# Mutating an antibody Fv against an anti-sigma factor antagonist

Target, an anti-sigma factor antagonist from Bacillaceae: MSLTIDMLKEGSQMTLYVKGVLDISTTKILDQTLEEIGNIDQLVVDLEGLEFIDSTGVGSIINAIRLSEKQKCKLKLQGMNPMIHDIFDTLGVYYILETVQKEIV

Starting Fv: VH: QVQLVESGAEVKKPGSSVKVSCKASGGLFRFQTISWVRQAPGQGPEWMGGILPVIDRAKYAPKFQGRVTITADDFAGTVYMELSSLRSEDTAMYYCAKINLRISYRGFDVWGKGTTVTVSS VL: QSVLTQPPSVSAAPGQKVTISCSGSSSNIGFEGVSWYQQLPGTAPKLLIYDNSKRPSGIPDRFSGSKSGTSATLGITGLQTGDEADYYCGTIDENNPMEMVFGGGTKLTVL

This is the structural model for those sequences.
Amino acid sequence: MSLTIDMLKEGSQMTLYVKGVLDISTTKILDQTLEEIGNIDQLVVDLEGLEFIDSTGVGSIINAIRLSEKQKCKLKLQGMNPMIHDIFDTLGVYYILETVQKEIV
Amino acid sequence: QVQLVESGAEVKKPGSSVKVSCKASGGLFRFQTISWVRQAPGQGPEWMGGILPVIDRAKYAPKFQGRVTITADDFAGTVYMELSSLRSEDTAMYYCAKINLRISYRGFDVWGKGTTVTVSS
Amino acid sequence: QSVLTQPPSVSAAPGQKVTISCSGSSSNIGFEGVSWYQQLPGTAPKLLIYDNSKRPSGIPDRFSGSKSGTSATLGITGLQTGDEADYYCGTIDENNPMEMVFGGGTKLTVL
């Protein structure tokens, strides 16, 4: 239904607290937030408040991974419940993250 | 269930190029990591390269760097492999294959039937 | 010339057990999990074992795998004539997680 994102900047670290539903109707909120992040050394995406995600929503998480590569910053995903964790594992989110982070060297 | 179908067999002359396609169906194309693996007669499989369409990222084995290009067309659900400067040693069966993306699974769980590329003068 | 070394052939009678070895290095088998592939004559390779010892759905438990250090082993019990095939080990390269390095293969003959 709705998505809210709370941003916390601590020095060169940005944390996004993603809450609610991440799907085709809400992914633009996350995508726009990602476009507005300046230069940072670490991006943390906290999904503890995430209630639902579809494949379009997973695409937006992948956009965050692409941003981390483009800006050469480290990305951390945290707070996934077991269902979200299985979706990410099955769709290769963790594989993509590992692949991208090895290339940052 | 993801299914992979390569384009038809090719006969090429040395020095030319070949472009082989791999149609992926039955899944979310952008999230498929598709590799090209070849197998010369009487030899084991050899990884050539792969692509991850969701981040538009292609990687190549050092042996093929500079001769191989792998691209994806999201609209067509299709991955392409182009191998240039062909030699007789490039005569082989060419497979597209999907990596299972689960962190602990790291293996090719779906293969196409393969397509033959023959390089002869 | 293969990074992963396998014996070129093995054989055994129907009903017996055979093992196929795969030797590598700390940067491949010693670093990541090993997968095994069966290739029946005229067909594409088929995944038998992943993550050293796990079987995909549909692979019978008479196929087994293990790893010790930089070596891996495929075990096949209750051999059947339909098991006659080429068998390949594979593992991910330490420096490129999209890259698979394969063994040279082992031809299994069921006599």

The site was almost entirely helical, with hydrophobic V58, I62, L91, Y95 and I96 accompanied by charged residues such as E69, D86, D89, E98, K102 and E103. All three VH CDRs and VL CDR3 made contact. Binder residues are labelled VH or VL, unlabelled residues are the target's, and numbering is sequential along each chain.

All structures and binding outcomes here were computed, and none was measured in an assay. Each mutant was built on and compared with the template, the best design up to that point.

## 1. VH I55T

In our computational screen, VH I55T was predicted to weaken binding. The CDR2 isoleucine had packed against R66 and I96, whereas threonine made only a backbone hydrogen bond with R66. The pose shifted, and contacts with T90 and K102 were lost elsewhere. A small polar side chain probably covered this patch poorly.

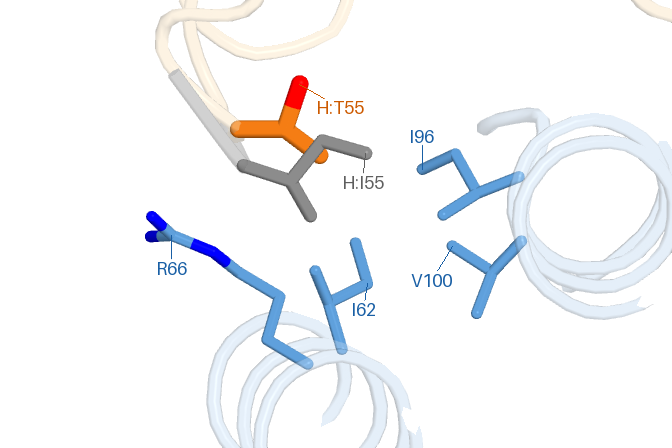
VH I55T near I62, R66, I96 and V100, with the old side chain gray, the new one orange and target residues blue. Here and below, any dashes link polar atoms that lie close in one sampled model; the discussion ignores those that don't recur across predictions.

## 2. VL P97M

The VL P97M substitution enhanced predicted affinity. In CDR3, proline had rested against T99 and K102. Methionine kept the backbone hydrogen bond to Y95 but packed against Y95 and E98 instead, suggesting that a longer, flexible side chain fitted this helix better. This mutant became the template.

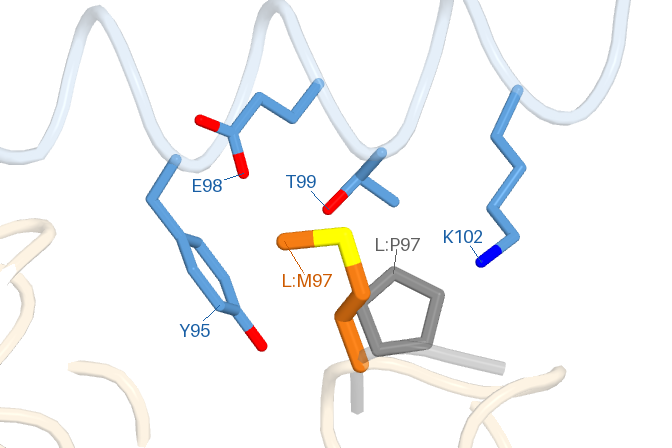
VL P97M with Y95, E98, T99 and K102.

## 3. VH F31I

VH F31I was expected to weaken binding. The CDR1 phenylalanine had spanned V58, I62 and L91, while isoleucine packed only on I96. The pose moved, taking VH I55 off I96 and bringing VH R30 near the like-charged R66. New packing on Y95 and E103 apparently could not make up for the ring.

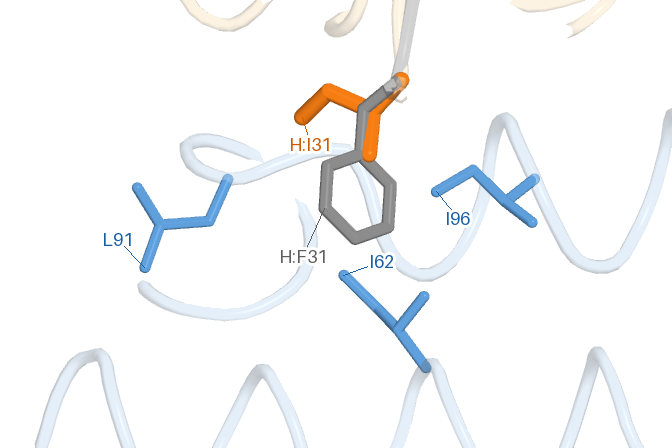
VH F31I with I62, L91 and I96, the old binder laid onto the new pose.

## 4. VH T33N

For VH T33N, the prediction was a gain of affinity. Threonine in CDR1 had only grazed Y95, and asparagine hydrogen-bonded to it, plausibly thanks to its longer reach. VL E94 also gained a salt bridge with K102, and VL M97 packed on T99. The mutation was carried forward.

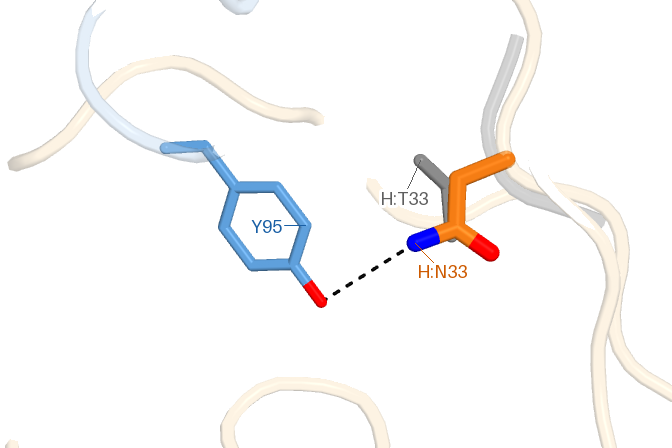
VH T33N beside Y95.

## 5. VH R57K

Predicted affinity for VH R57K stayed about the same. The CDR2 arginine had paired with E69 and E103, and lysine held only E103. VH K59 lost its bridge to E103, and VL E94 its bonds to K102. These particular pairings seemed dispensable, at least with the positive charge preserved. The template kept arginine.

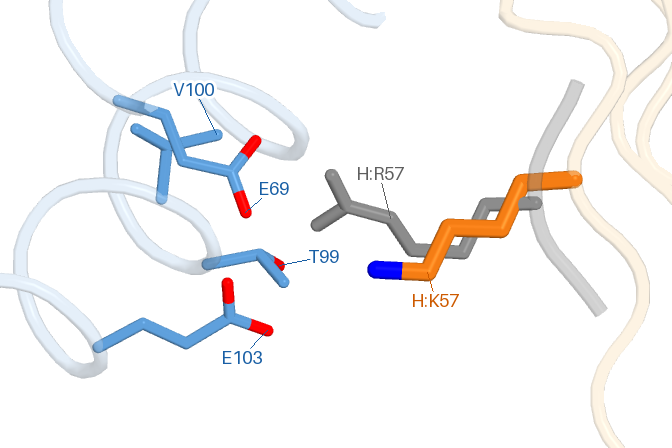
VH R57K with E69, T99, V100 and E103.

## 6. VH F31I/V54Q

In the screen, VH F31I/V54Q was predicted to weaken binding greatly. Isoleucine made no lasting contact where phenylalanine had covered S55, V58, I62 and L91. In CDR2, glutamine kept valine's packing on I62, adding I96 and a backbone hydrogen bond with R66. VL bonds to K102 and Y95 disappeared. Given mutant 3, losing the ring probably contributed, but glutamine's share could not be separated.

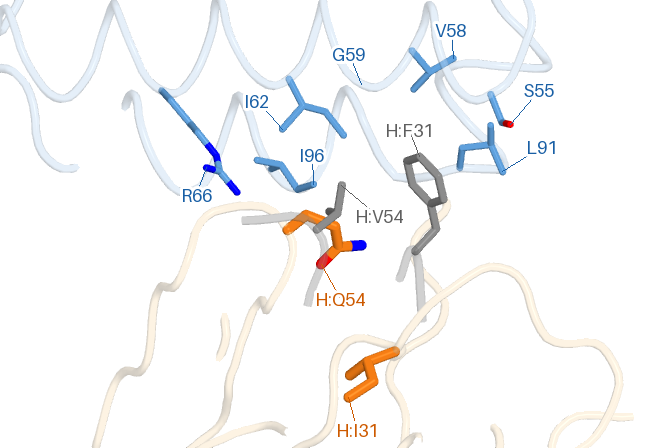
VH F31I/V54Q with S55, V58, G59, I62, R66, L91 and I96.

## 7. VH I55L/G107A

The VH I55L/G107A pair enhanced predicted affinity. Leucine packed on R66 and I96 as isoleucine had, and VH position 107, in CDR3, made no stable contact before or after. The salt bridges to E103 and a backbone hydrogen bond to K102 were actually lost, so the contacts did not explain the gain. Both mutations entered the template, their separate effects unknown.

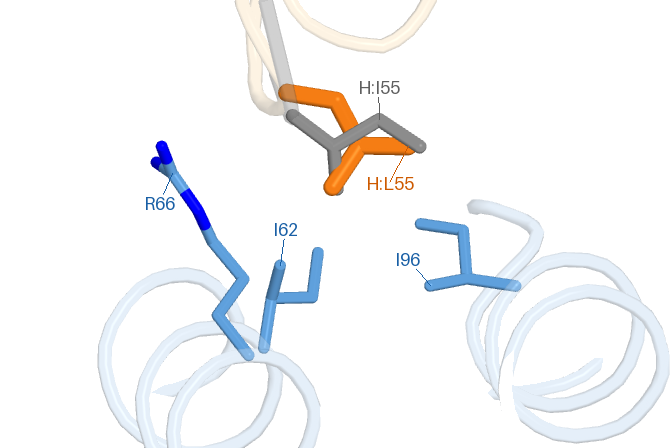
VH I55L with I62, R66 and I96.

## 8. VL E94A

VL E94A was expected to leave binding much as it was. Alanine gave up this CDR3 glutamate's salt bridge with K102, while VL M97 and VL M98 gained packing on T99 and Y95, respectively. Either the bridge was worth little, as is common for exposed ion pairs, or the packing offset its loss. The template was unchanged.

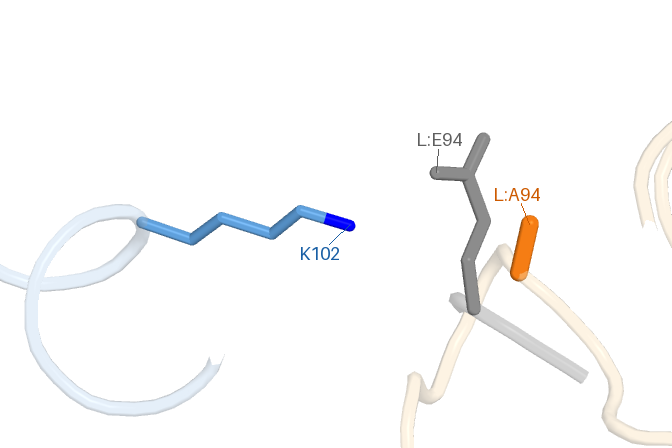
VL E94A beside K102.

## 9. VH R30K

For VH R30K, the prediction was essentially no change in affinity. Neither basic side chain engaged the target consistently from this CDR1 position, although neighbouring VH F31 lost its packing on S55. A conservative swap outside the contacts presumably had little to alter, and it was not adopted.

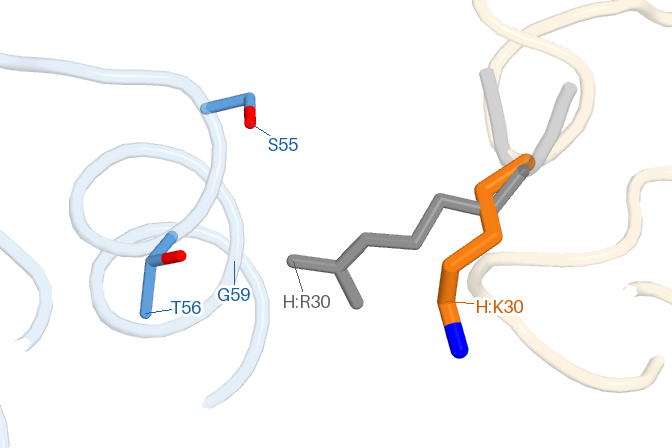
VH R30K near S55, T56 and G59.

## 10. VH F31L/V54F

Predicted affinity for VH F31L/V54F fell steeply. Leucine retained only L91 from the ring's former partners, and the new phenylalanine did not take over valine's contact with I62. The pose shifted and VH L52 came off I96. Both side chains were still hydrophobic, so shape appeared to matter here, though neither change was tested alone.

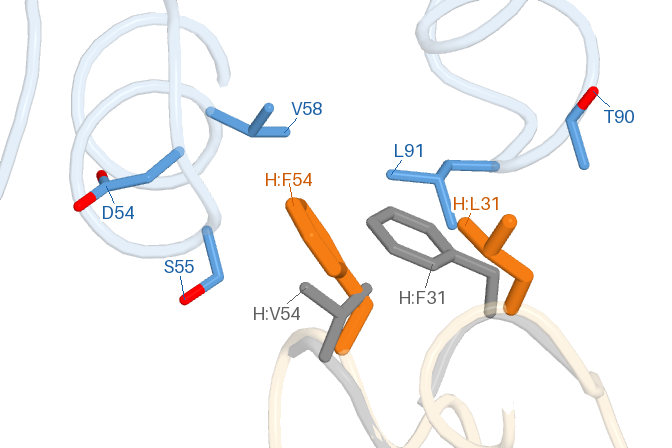
VH F31L/V54F with D54, S55, V58, T90 and L91, the old binder laid onto the new pose.

## 11. VH L55Q/VL M97N

Computationally, VH L55Q/VL M97N was predicted to weaken binding severely. The mutant could not be placed reliably on the target, so its contacts were unknown. In this template VH L55 packed on R66 and I96, while VL M97 had no persistent contact. A polar residue at VH position 55 was a plausible cause, echoing mutant 1, but the VL change may also have mattered.

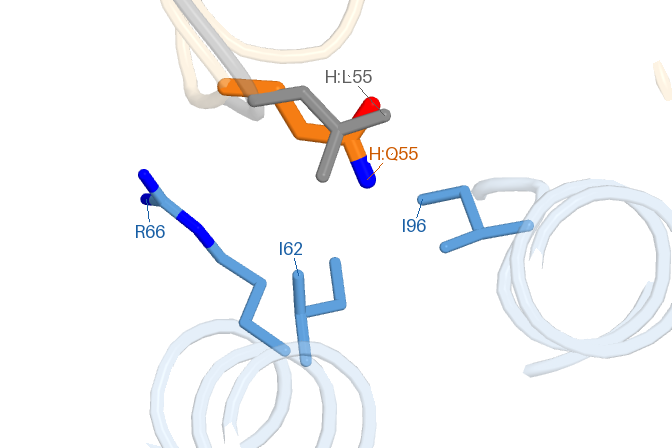
VH L55Q with I62, R66 and I96, the mutant laid onto the template's pose.

## 12. VH F31I/R106Y

The VH F31I/R106Y substitutions sharply reduced predicted affinity, and no trustworthy binding mode emerged. They removed both the ring over the V58, I62 and L91 patch and a CDR3 arginine that packed on Y95 and paired with E98. Disturbing separate anchors together may have been too much, but tyrosine's own effect was not isolated.

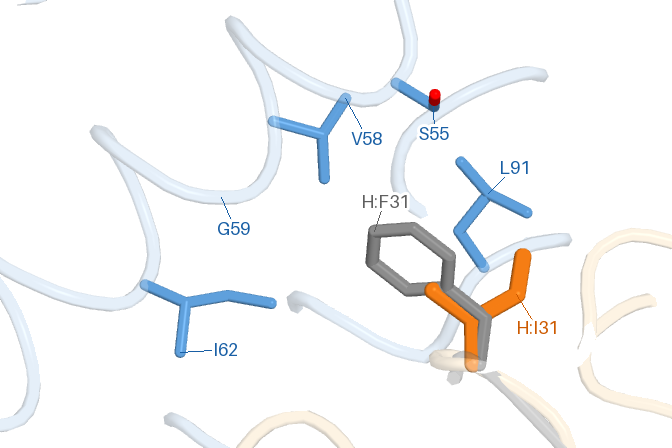
VH F31I with S55, V58, G59, I62 and L91, the mutant laid onto the template's pose.

## 13. VH L52R

VH L52R was expected to weaken binding greatly. The CDR2 leucine had packed on I96, whereas arginine merely brushed Y95 and I96, and the pose changed. A long, charged side chain probably could not settle into this hydrophobic spot, where it found no acidic partner.

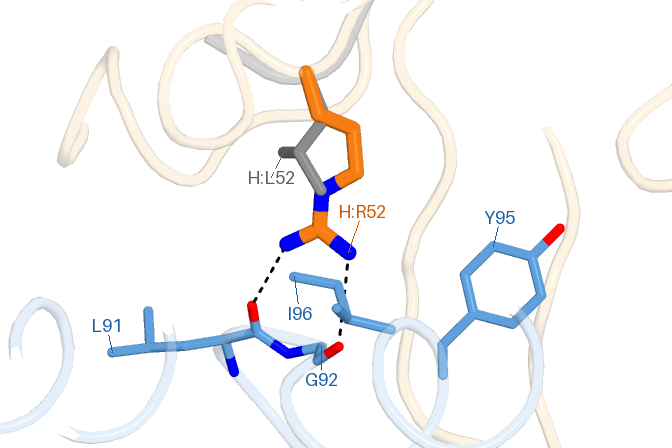
VH L52R with L91, G92, Y95 and I96.

## 14. VH R57F

For VH R57F, the prediction was a loss of affinity. Phenylalanine gave up the E69 salt bridge and only skimmed E103. VH K59 regained E103, VH L55 added packing on I62, and VL E94 traded its K102 salt bridge for a backbone hydrogen bond. Since lysine had lost E69 without evident cost, what mattered was probably a positive charge near these glutamates.

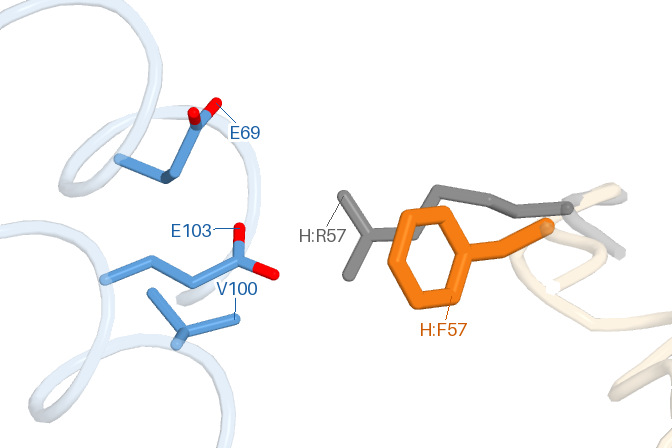
VH R57F with E69, V100 and E103.

## 15. VH R106I

Predicted affinity for VH R106I dropped a long way. Arginine had both packed against Y95 and formed a salt bridge with E98, while isoleucine scarcely reached Y95. VH I103 also left Y94, and VL E94 lost its bridge to K102. The position seemed to need arginine's combination of length and charge.

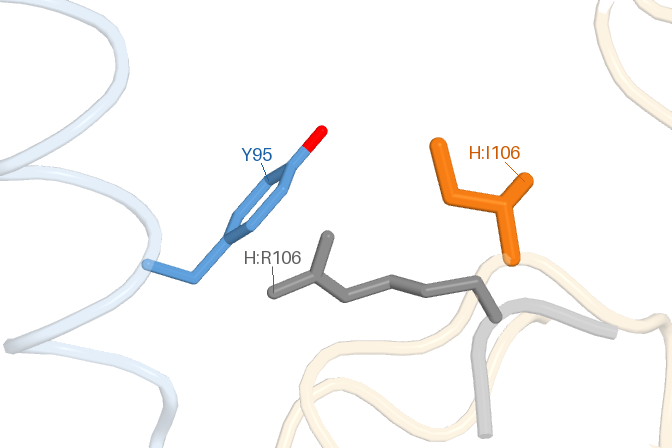
VH R106I beside Y95, the old binder laid onto the new pose.

## 16. VH N33L/I99L

In our screen, VH N33L/I99L was predicted to strengthen binding. By this template the asparagine made only glancing contact with Y95, and leucine packed against it. VH position 99, in CDR3, had no regular contact either way. VL M97 regained packing and a backbone hydrogen bond with Y95, and VH K59 paired with E103. Better enclosure of the tyrosine was a plausible explanation, though the mutations were not separated. Both were carried forward.

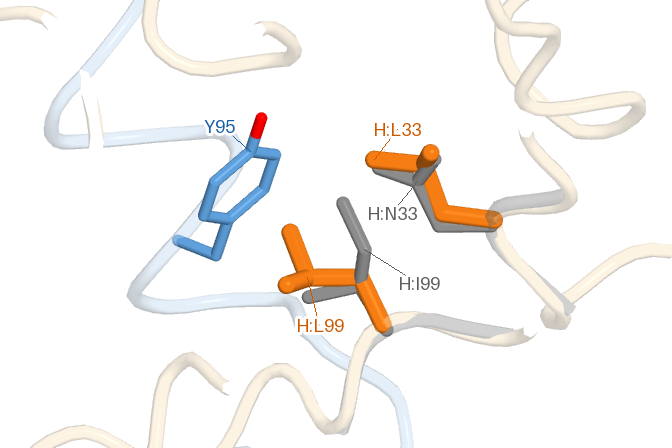
VH N33L/I99L with Y95.

## 17. VL F31P

The VL F31P substitution was roughly neutral for predicted affinity. This CDR1 phenylalanine had made only marginal contact with E98 and K102, and proline made none that lasted. VL E32 no longer sat close to the like-charged E98, but any relief brought no clear net benefit. The template stood.

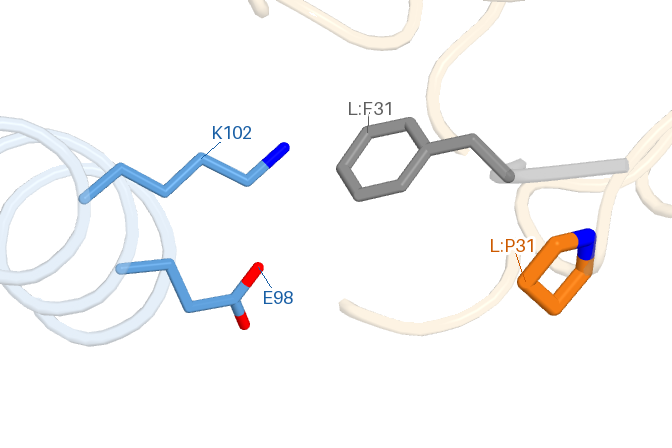
VL F31P with E98 and K102.

## 18. VH F31V/R106Y

VH F31V/R106Y was expected to weaken binding drastically. As with mutant 12, no dependable pose was found. Valine was probably too small to cover the patch from S55 to L91 as phenylalanine had, and tyrosine could not supply arginine's charge opposite E98. Their individual contributions remained unresolved.

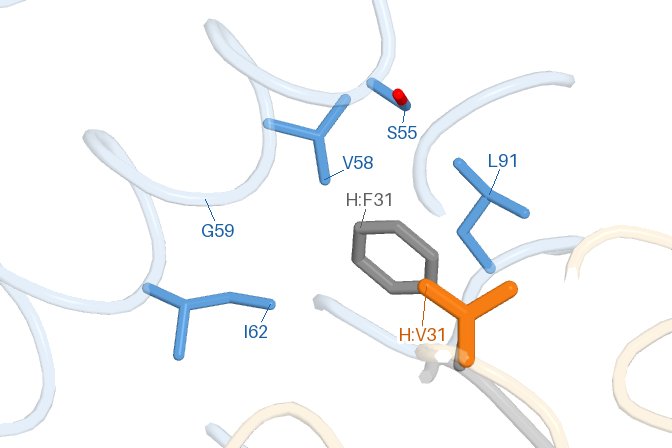
VH F31V with S55, V58, G59, I62 and L91, the mutant laid onto the template's pose.

## What the target wants from a binder

The best design was mutant 16, carrying VH T33L/I55L/I99L/G107A and VL P97M. It had a confidently modelled interface and was predicted to bind far better than the starting Fv.

Final Fv: VH: QVQLVESGAEVKKPGSSVKVSCKASGGLFRFQLISWVRQAPGQGPEWMGGILPVLDRAKYAPKFQGRVTITADDFAGTVYMELSSLRSEDTAMYYCAKLNLRISYRAFDVWGKGTTVTVSS VL: QSVLTQPPSVSAAPGQKVTISCSGSSSNIGFEGVSWYQQLPGTAPKLLIYDNSKRPSGIPDRFSGSKSGTSATLGITGLQTGDEADYYCGTIDENNMMEMVFGGGTKLTVL

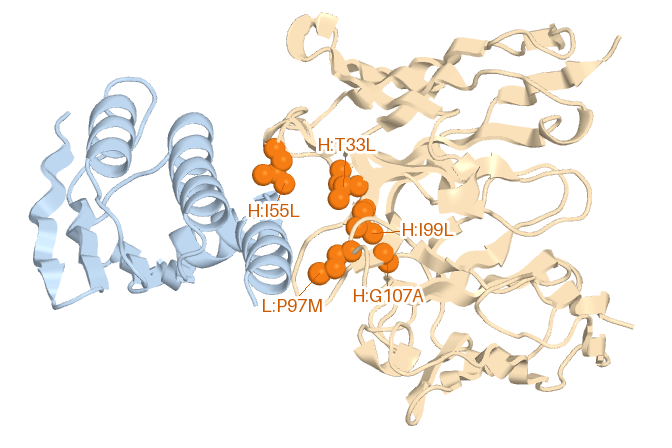
The final complex, with the target pale blue, the binder pale orange and side chains that differ from the start as orange spheres.

The predictions favored a well-fitted hydrophobic core: phenylalanine at VH 31 across S55, V58, I62 and L91, leucine at VH 52 on I96, and an aliphatic residue at VH 55 against R66 and I96. VH V54 stayed on I62, though it was never varied alone. The favored designs also surrounded Y95, finally with VH L33, VH L101, VH R106 and VL M97.

Around that core, they favored positive charge facing acidic residues, above all arginine at VH 106 for E98, and arginine or lysine at VH 57 near E69 and E103. VH R102 paired with D86 and D89, and VH I103 packed on Y94, but neither was tested. VH R30, VL F31 and VL E94 each tolerated the one replacement tried.

The changes to avoid, by these predictions, were a smaller aliphatic residue in place of VH F31, arginine at VH 52, polar residues at VH 55, and loss of the positive charge at VH 57 or VH 106.